The target is a DUF1428 family protein from Nitrososphaerota.

Target sequence: MAMNKSDATEMEKETGSQIQLIVGRVPKKNHDAALQIYKQSSDLFRKYGLLRSKLFQLNNTKTYDDMDLTNIANTVSASQDEEVWVELQYYRDRKHLDEVRAKCGDDENMGRLYKQSLDLLTPGSSFIFGEFDRLSV

Starting antibody Fv, numbered sequentially along each chain: VH: QVQLVQSGAEVKKPGASVKVSCKAFGYNTFFTYAHWVRQAPGQGLEWVGWIIYSNGNTRYAQKFQGRVTMTRDTSISTAYMELSRLRSDDTAVYYCARSHVFTPIGLDSWGQGTMVTVSS VL: DIQMTQSPSSVSASVGDRVTIACQASQYISEYLNWYQQRPGKAPQLLIYAASNLWSGVPSRFSGSGSGTDFTLTINSLQPEDFATYYCQQSYSSRWTFGGGTKLEIK

Here is the predicted structure of the unmutated complex.
């Protein structure tokens, strides 16, 4: 039985053509608190149209210098008492990402959630981010 | 309703300073810029600079560097522009306007403008 | 600073006409180009952001195109309320700049 076109259209709406990557250094002691702030932030973004968010933690810090490979933990300067988290946010397109981000920024809760996030990070650390177009394959 | 309300008209002598205020209503200012854009009578728009509400960082147009200071008071959602050593060609309407941090969306809300007249 | 050159500086047109306004940047600005409309005695209003994205509430007769250094605003089927001054503006640099403006007058 062939998949009906309505189902395929819904899956395309869920993945979109634009992502935002966010990489953060989270102190191990703050794992649970940071996860709660992530859940609240993700809910806020979804309120304004975020299609999907996926959150991952780096599982090891091994470097393969003999193959000229490094590890992302070195690149972001993470210490042994920190975790490296990656969030992927999915948007329909660049315009959708820009408009969702603006609406979230205007929301009265976004400032509070941001400040709470900063309190849970190593002082002076920052998030690393990038915005990516889906490549045709 | 998003709104920017500016302080009233000013008349100044050459050499004086002026400070214009811009109060924001209807949105959280934390992740926004406040911009200042001026327009001399019969002339085009000229960008003066911006300030970020969340951290107070500023950037000024090269021609105003050293004469303009932008500040904000986050507790009352108000941005300020102070222009010093005024001269007659600073006579203009000064607009505040907002943009969003992290988006290419431009100046999507503007104040009503403040006329600053510099005459001897 | 990045210089923005608009052409023409003024244009006379009739209701129903199609008008095209050009904007050129002195250096590469990707797609970080905005368009504004200013009616006499009023503050400017955003029309288009990121070269081609129509702002909320702006009629579909307005469109923008371009990338890099050369950009165009097109107004199809002019209406009486479209007689105003139009400005382009780049946000690629941290120091923003406006074009000199194009005054659109009724013929």
């Amino acid at each position: 039985m062939a998949m009906n076109k309505s189902d395929a259209t819904e899956m395309e709406k869920e993945t979109g053509s634009q992502i935002q990557l966010i990489v953060g250094r989270v102190p191990k002691k703050n794992h649970d608190a940071a996860l709660q702030i992530y859940k609240q932030s993700s809910d806020l973004f979804r309120k304004y149209g975020l299609l999907r968010s996926k959150l991952f933690q780096l599982n090891n810090t091994k470097t393969y210098d003999d193959m000229d490979l490094t590890n992302i933990a070195n690149t972001v300067s993470a210490s042994q008492d920190e975790e490296v988290w990656v969030e992927l946010q999915y948007y329909r397109d660049r315009k959708h990402l820009d408009e969702v981000r603006a609406k979230c920024g205007d929301d009265e809760n976004m400032g509070r959630l941001y400040k709470q996030s900063l309190d849970l990070l190593t002082p002076g650390s920052s998030f690393i981010f990038g915005e990516f177009d889906r490549l045709s394959v | 309703q998003v709104q920017l309300v500016q302080s009233g008209a000013e008349v100044k002598k050459p050499g004086a300073s002026v400070k214009v205020s811009c109060k924001a209503f209807g949105y959280n200012t934390f992740f926004t810029y406040a911009h200042w854009v001026r327009q001399a009578p019969g002339q085009g728009l000229e960008w003066v600079g911006w300030i970020i509400y969340s951290n107070g960082n500023t950037r000024y147009a090269q021609k105003f560097q050293g004469r303009v200071t932008m500040t904000r008071d986050t507790s009352i959602s108000t941005a300020y522009m102070e222009l010093s050593r005024l001269r007659s060609d600073d006579t203009a309407v000064y607009y505040c306007a907002r943009s969003h941090v992290f988006t290419p969306i431009g100046l999507d809300s503007w104040g009503q403008g403040t006329m600053v007249t510099v005459s001897s | 600073d990045i210089q923005m050159t608009q052409s023409p500086s003024s244009v006379s047109a009739s209701v129903g006409d199609r008008v095209t306004i050009a904007c050129q940047a002195s250096q590469y600005i990707s797609e970080y180009l905005n368009w504004y409309q200013q009616r006499p005695g009023k503050a400017p209003q955003l029309l288009i952001y990121a070269a081609s994205n129509l702002w909320s509430g702006v009629p579909s007769r307005f469109s923008g195109s371009g990338s890099g250094t050369d950009f165009t605003l097109t107004i199809n089927s002019l209406q009486p309320e479209d007689f105003a001054t139009y400005y382009c503006q780049q946000s690629y640099s941290s120091r923003w700049t406006f074009g000199g403006g194009t005054k659109l007058e009724i013929k």

All structures here, and the binding outcomes drawn from them, are computed rather than measured.

What does H:P104R do in CDR-H3? (H: and L: mark the binder's heavy and light chains, and target residues have no prefix.)

Result: Predicted binding is stronger, and this design becomes the incumbent, the one later swaps are made on and judged against. Proline only rests against D98. Arginine adds a salt bridge and a backbone hydrogen bond to it, although it also lies against the like-charged R94. Elsewhere, H:H100 gains a hydrogen bond to D106 and L:Y49 loses its bond to E99. Proline has neither a backbone NH nor a polar side chain, so the gain plausibly comes from polar bonding to D98.

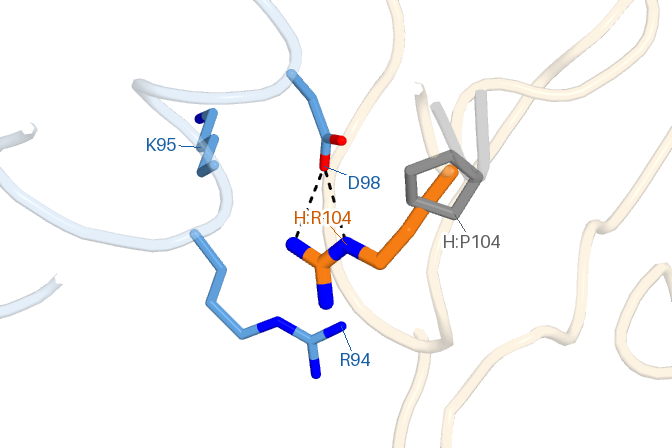
H:P104R, with the old side chain in gray, the new one in orange, and target residues R94, K95 and D98 in blue. Here and below, any dashes link polar atoms that lie close in one sampled model; the description keeps to bonds found in a majority of the models.

How does a pair of tyrosines, H:F30Y/H:R104Y, compare?

Result: This is a poorer predicted binder, so the incumbent stays. In CDR-H1, H:Y30 touches G111 and Y114 as phenylalanine does, but misses K115. H:Y104 keeps the backbone bond to D98 without the salt bridge, and the bridge between L:E31 and R94 also goes. A bulky ring may fit badly among these charges, though this step cannot separate the swaps.

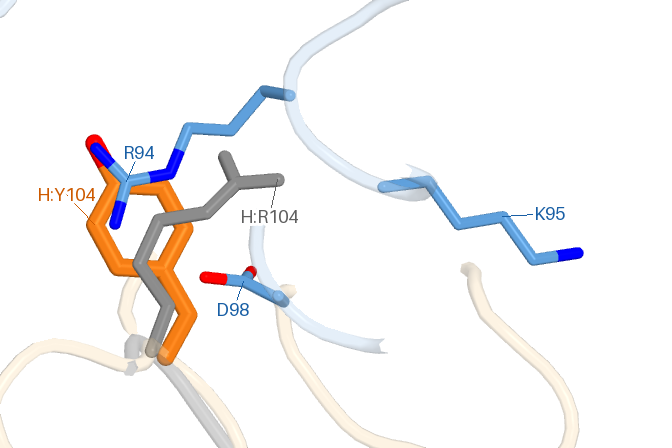
H:R104Y beside R94, K95 and D98.

What about valines in the light chain, L:Y49V/L:N53V?

Result: The modelled interface deteriorates, and neither swap is kept. The framework residue L:Y49 lies against D98, whereas valine finds no stable partner. In CDR-L2, L:V53 still meets K95. The bond from H:H100 to D106 is lost too. Short, nonpolar side chains probably offer this charged stretch of helix too little.

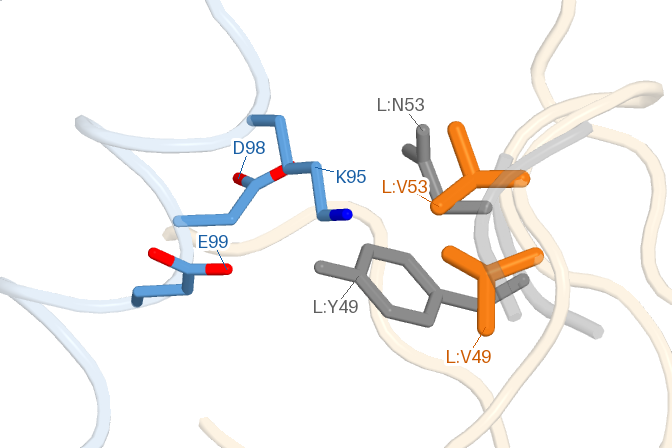
L:Y49V/L:N53V with K95, D98 and E99.

Suppose CDR-H3 takes H:R98N/H:F102D. What follows?

Result: A large predicted loss, and the pair is dropped. In the incumbent, H:R98 forms a salt bridge with D106, while H:F102 leans on R101 and bonds to it through the backbone. The variant cannot be placed reliably on the target, so its contacts are unknown. Removing a positive charge and adding a negative one may be costly on a site carrying D98, E99 and D106, as may losing the ring.

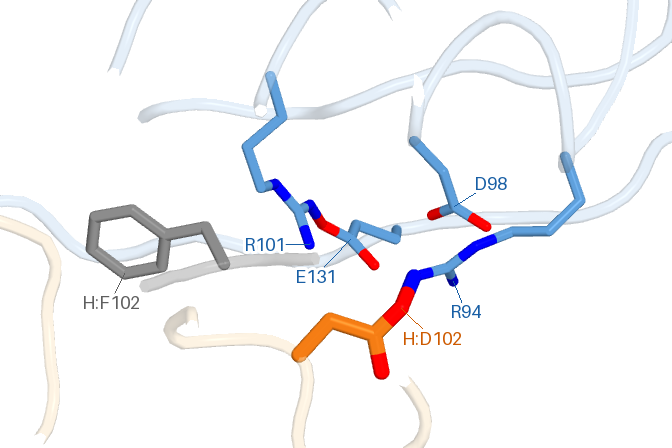
H:F102D among R94, D98, R101 and E131.

Where does H:F102P/L:N53G leave the design?

Result: Predicted binding is weaker, and the incumbent stands. Proline preserves both the contact and the backbone bond with R101, but its neighbour H:T103 lets go of D98, R101 and A102. Glycine, with no side chain, gives up K95. H:N28 does gain a bond to the backbone of D107. Proline may reshape the loop, though the missing light-chain contact could matter as well.

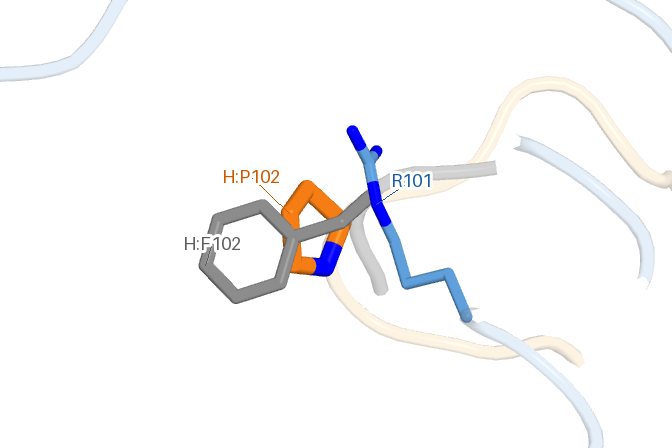
H:F102P next to R101.

What if the arginine moves one place along the loop, through H:T103R/H:R104Q?

Result: The modelled interface deteriorates sharply, so the swaps are discarded. H:R103 keeps threonine's contact with A102 but leaves D98 and R101 for a salt bridge with D106. H:Q104 holds neither D98 nor R94. The binder shifts, with H:R98 losing D106 and H:H100 losing both A102 and D106. One reading is that the new arginine competes for an acid that already has a partner.

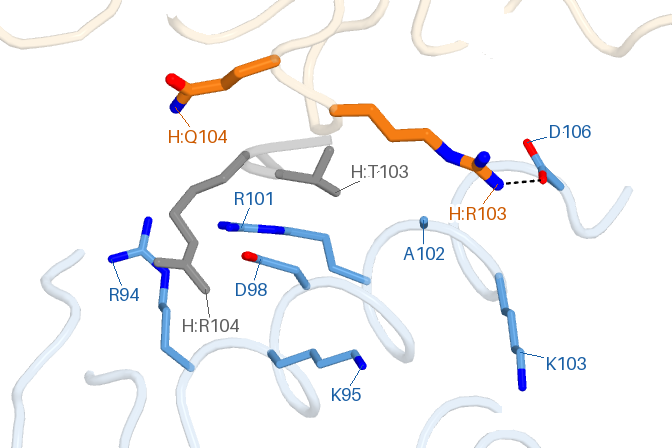
H:T103R/H:R104Q with target residues including R94, D98, R101, A102 and D106.

How does the single swap H:R104S fare?

Result: Predicted binding is about the same, and the incumbent keeps its arginine. Serine retains the backbone bond to D98 and replaces the salt bridge with a hydrogen bond, while placing no positive charge near R94. This suggests that the position needs neither length nor charge if it can still bond to D98.

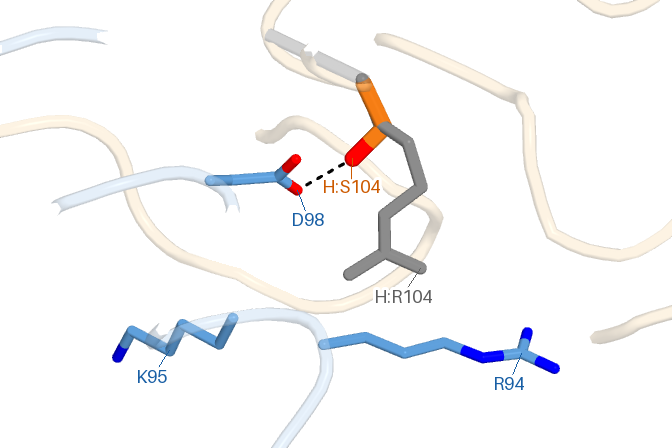
H:R104S alongside R94, K95 and D98.

What comes of changing both chains with H:F102W/L:Y32R?

Result: A predicted gain, and both swaps enter the incumbent. The larger tryptophan ring keeps the interactions with R101 and also reaches Y114. In CDR-L1, a tyrosine that only grazes R94 becomes an arginine close to it, a pairing of like charges that offers no obvious benefit. L:Y49 recovers its hydrogen bond to E99. The added aromatic contact may help, but neither swap is tested alone.

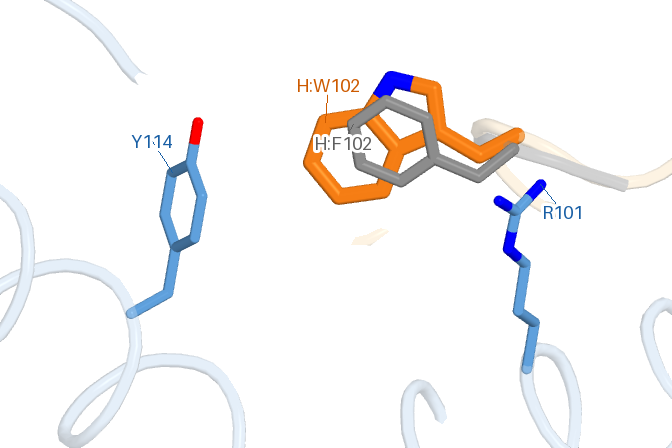
H:F102W with R101 and Y114.

And in CDR-H1, what is the effect of H:N28S/H:Y33L?

Result: The modelled interface improves, making this the new incumbent. Serine keeps the backbone-to-backbone bond with D106 while shedding asparagine's packing against D106 and E108. Neither H:Y33 nor H:L33 has a lasting contact with the target. L:R32 is no longer close to R94, which may ease repulsion, but the contacts do not clearly explain the gain.

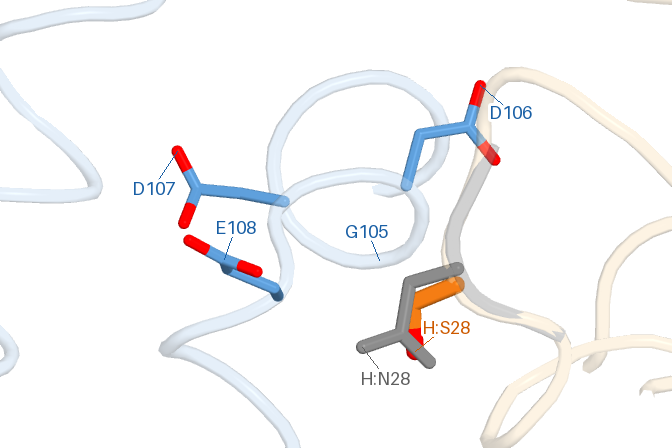
H:N28S near G105, D106, D107 and E108.

What happens when H:F30Y/H:W102F pairs an earlier swap with a reversal?

Result: There is little predicted change, and the incumbent is retained. H:Y30 touches G111 and K115, and H:F102 holds R101, but both positions lose Y114. H:I105 also loses E99, and L:R32 is again near R94. Unless the swaps offset each other, tryptophan is not essential, and the earlier loss with paired tyrosines more likely stems from H:R104Y.

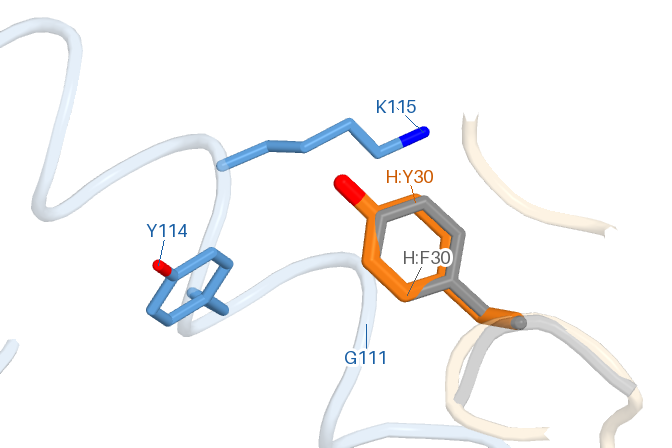
H:F30Y beside G111, Y114 and K115.

What does removing a hydroxyl with H:Y27F do?

Result: Predicted binding holds level, and the swap is not adopted. Either ring sits against D106 from this CDR-H1 position, so the hydroxyl appears to contribute little.

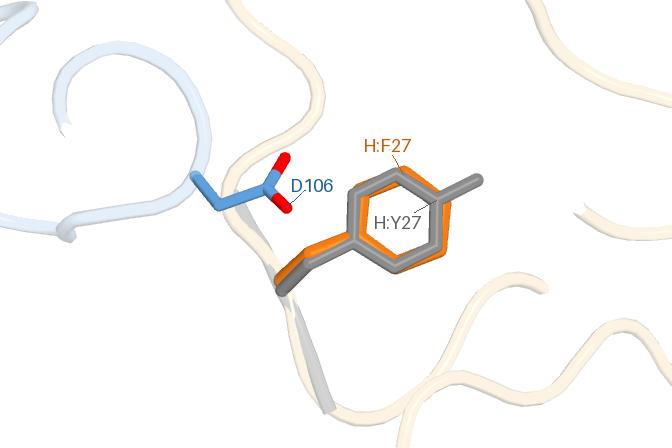
H:Y27F next to D106.

How does the design respond to H:F31R/L:Y49H?

Result: It is a far poorer predicted binder, and the incumbent remains. H:F31 normally nestles against G105, M110, G111 and Y114, while L:Y49 touches D98 and bonds to E99. No trustworthy arrangement of the complex emerges after the swaps. Glycines expose a flat stretch of backbone that suits a ring, and a charge would plausibly be unwelcome there beside methionine and tyrosine. The histidine may share the blame.

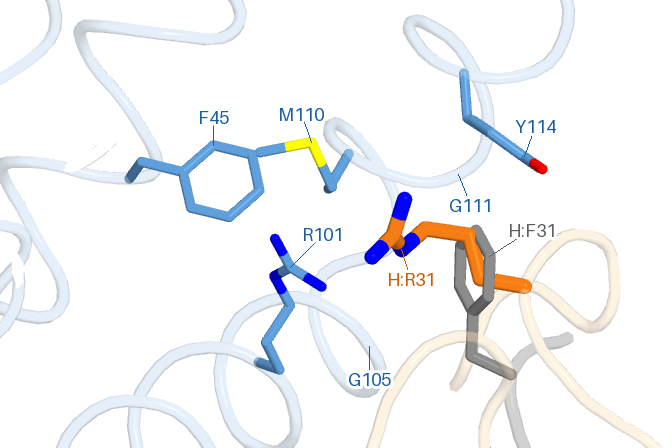
H:F31R with target residues including G105, M110, G111 and Y114.

What of H:H100N/H:T103Y, which shrinks one CDR-H3 side chain and enlarges another?

Result: This step is a predicted loss and is set aside. Histidine touches A102, and threonine touches D98, R101 and A102, yet neither replacement keeps a consistent contact. The backbone bond from H:R104 to D98 disappears, as do the links from H:I105 and L:Y49 to E99. Such widespread changes suggest that the loop no longer sits as closely on the helix.

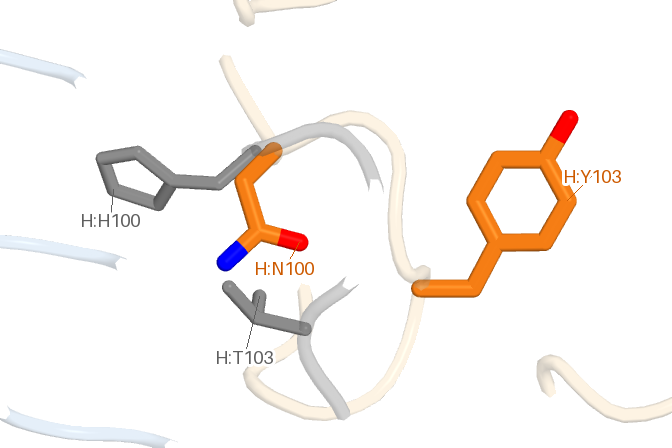
H:H100N/H:T103Y, with the old binder laid onto the new pose.

What does the aliphatic pair H:R104L/H:I105V bring?

Result: Predicted binding is much weaker, so neither swap carries forward. Leucine still lies against R94 and D98 and keeps the backbone bond, but cannot form the salt bridge. The shorter valine reaches D98 but not E99. L:E31 loses its bridge to R94, as it does in the step with H:R104Y. The backbone bond alone seems insufficient, although the cost cannot be divided between the swaps.

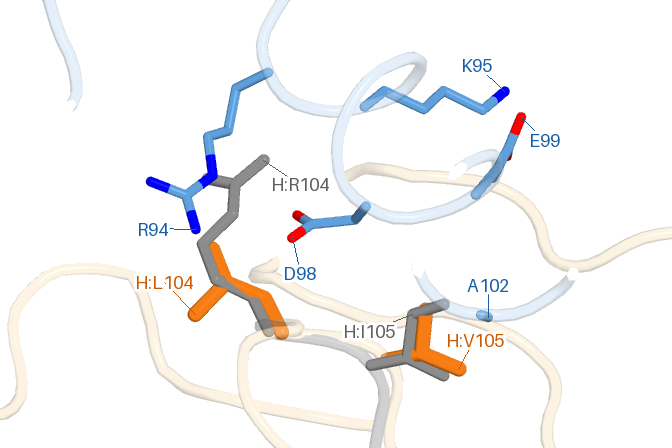
H:R104L/H:I105V among R94, K95, D98, E99 and A102.

How does a positive charge in the framework, L:Y49R, compare with the tyrosine?

Result: The modelled interface deteriorates, and tyrosine stays. Arginine gives up the hydrogen bond to E99 for a salt bridge with D98, and it touches K95 and bonds to its backbone. Meanwhile H:T103 loses A102, H:I105 loses E99, and L:L54 loses its backbone bond to K95. Since H:R104 already pairs with D98, another arginine may add less than it disturbs.

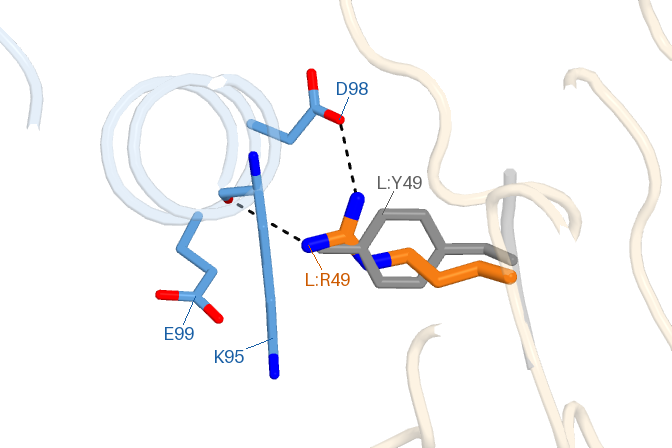
L:Y49R with K95, D98 and E99.

The best design overall carries H:N28S/H:Y33L/H:F102W/H:P104R/L:Y32R and is a far better predicted binder than the starting antibody.

Final sequence: VH: QVQLVQSGAEVKKPGASVKVSCKAFGYSTFFTLAHWVRQAPGQGLEWVGWIIYSNGNTRYAQKFQGRVTMTRDTSISTAYMELSRLRSDDTAVYYCARSHVWTRIGLDSWGQGTMVTVSS VL: DIQMTQSPSSVSASVGDRVTIACQASQYISERLNWYQQRPGKAPQLLIYAASNLWSGVPSRFSGSGSGTDFTLTINSLQPEDFATYYCQQSYSSRWTFGGGTKLEIK

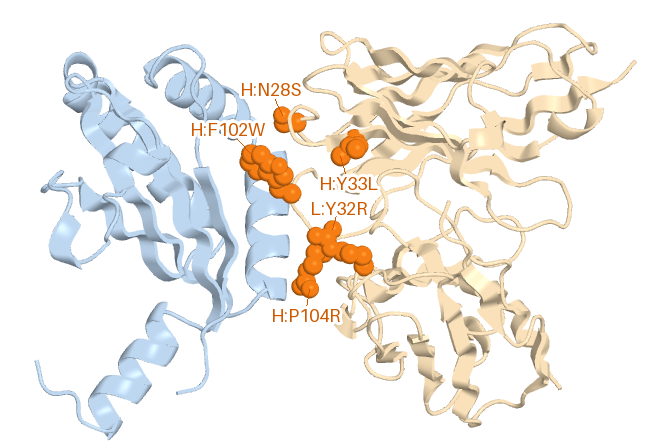
The whole final complex, with the target in pale blue, the binder in pale orange, and side chains that differ from the start as orange spheres.

What, then, does this target want from a binder? The predictions favor a CDR-H3 that lies closely along the charged helix running from R94 to D106. The clearest preference is at H:104, for a residue that bonds to D98 through both backbone and side chain, as arginine and serine do. Around it, the favored designs keep H:R98 paired with D106, H:H100 and the compact H:T103 against A102, phenylalanine or tryptophan at H:102 against R101, and H:I105 by D98 and E99.

In CDR-H1 they keep aromatic rings at H:30 and H:31 on the patch around G111 and Y114, either tested ring at H:27, and a backbone bond from H:28 to D106. In the light chain, tyrosine is preferred to arginine at L:49, with L:E31 facing R94 and L:N53 beside K95.

The predictions disfavor a charge at H:31, an acid or proline at H:102, bulk at H:103, and leucine or tyrosine at H:104, though each of these warnings rests on paired swaps. They also disfavor new salt bridges that come at the expense of neighbouring contacts.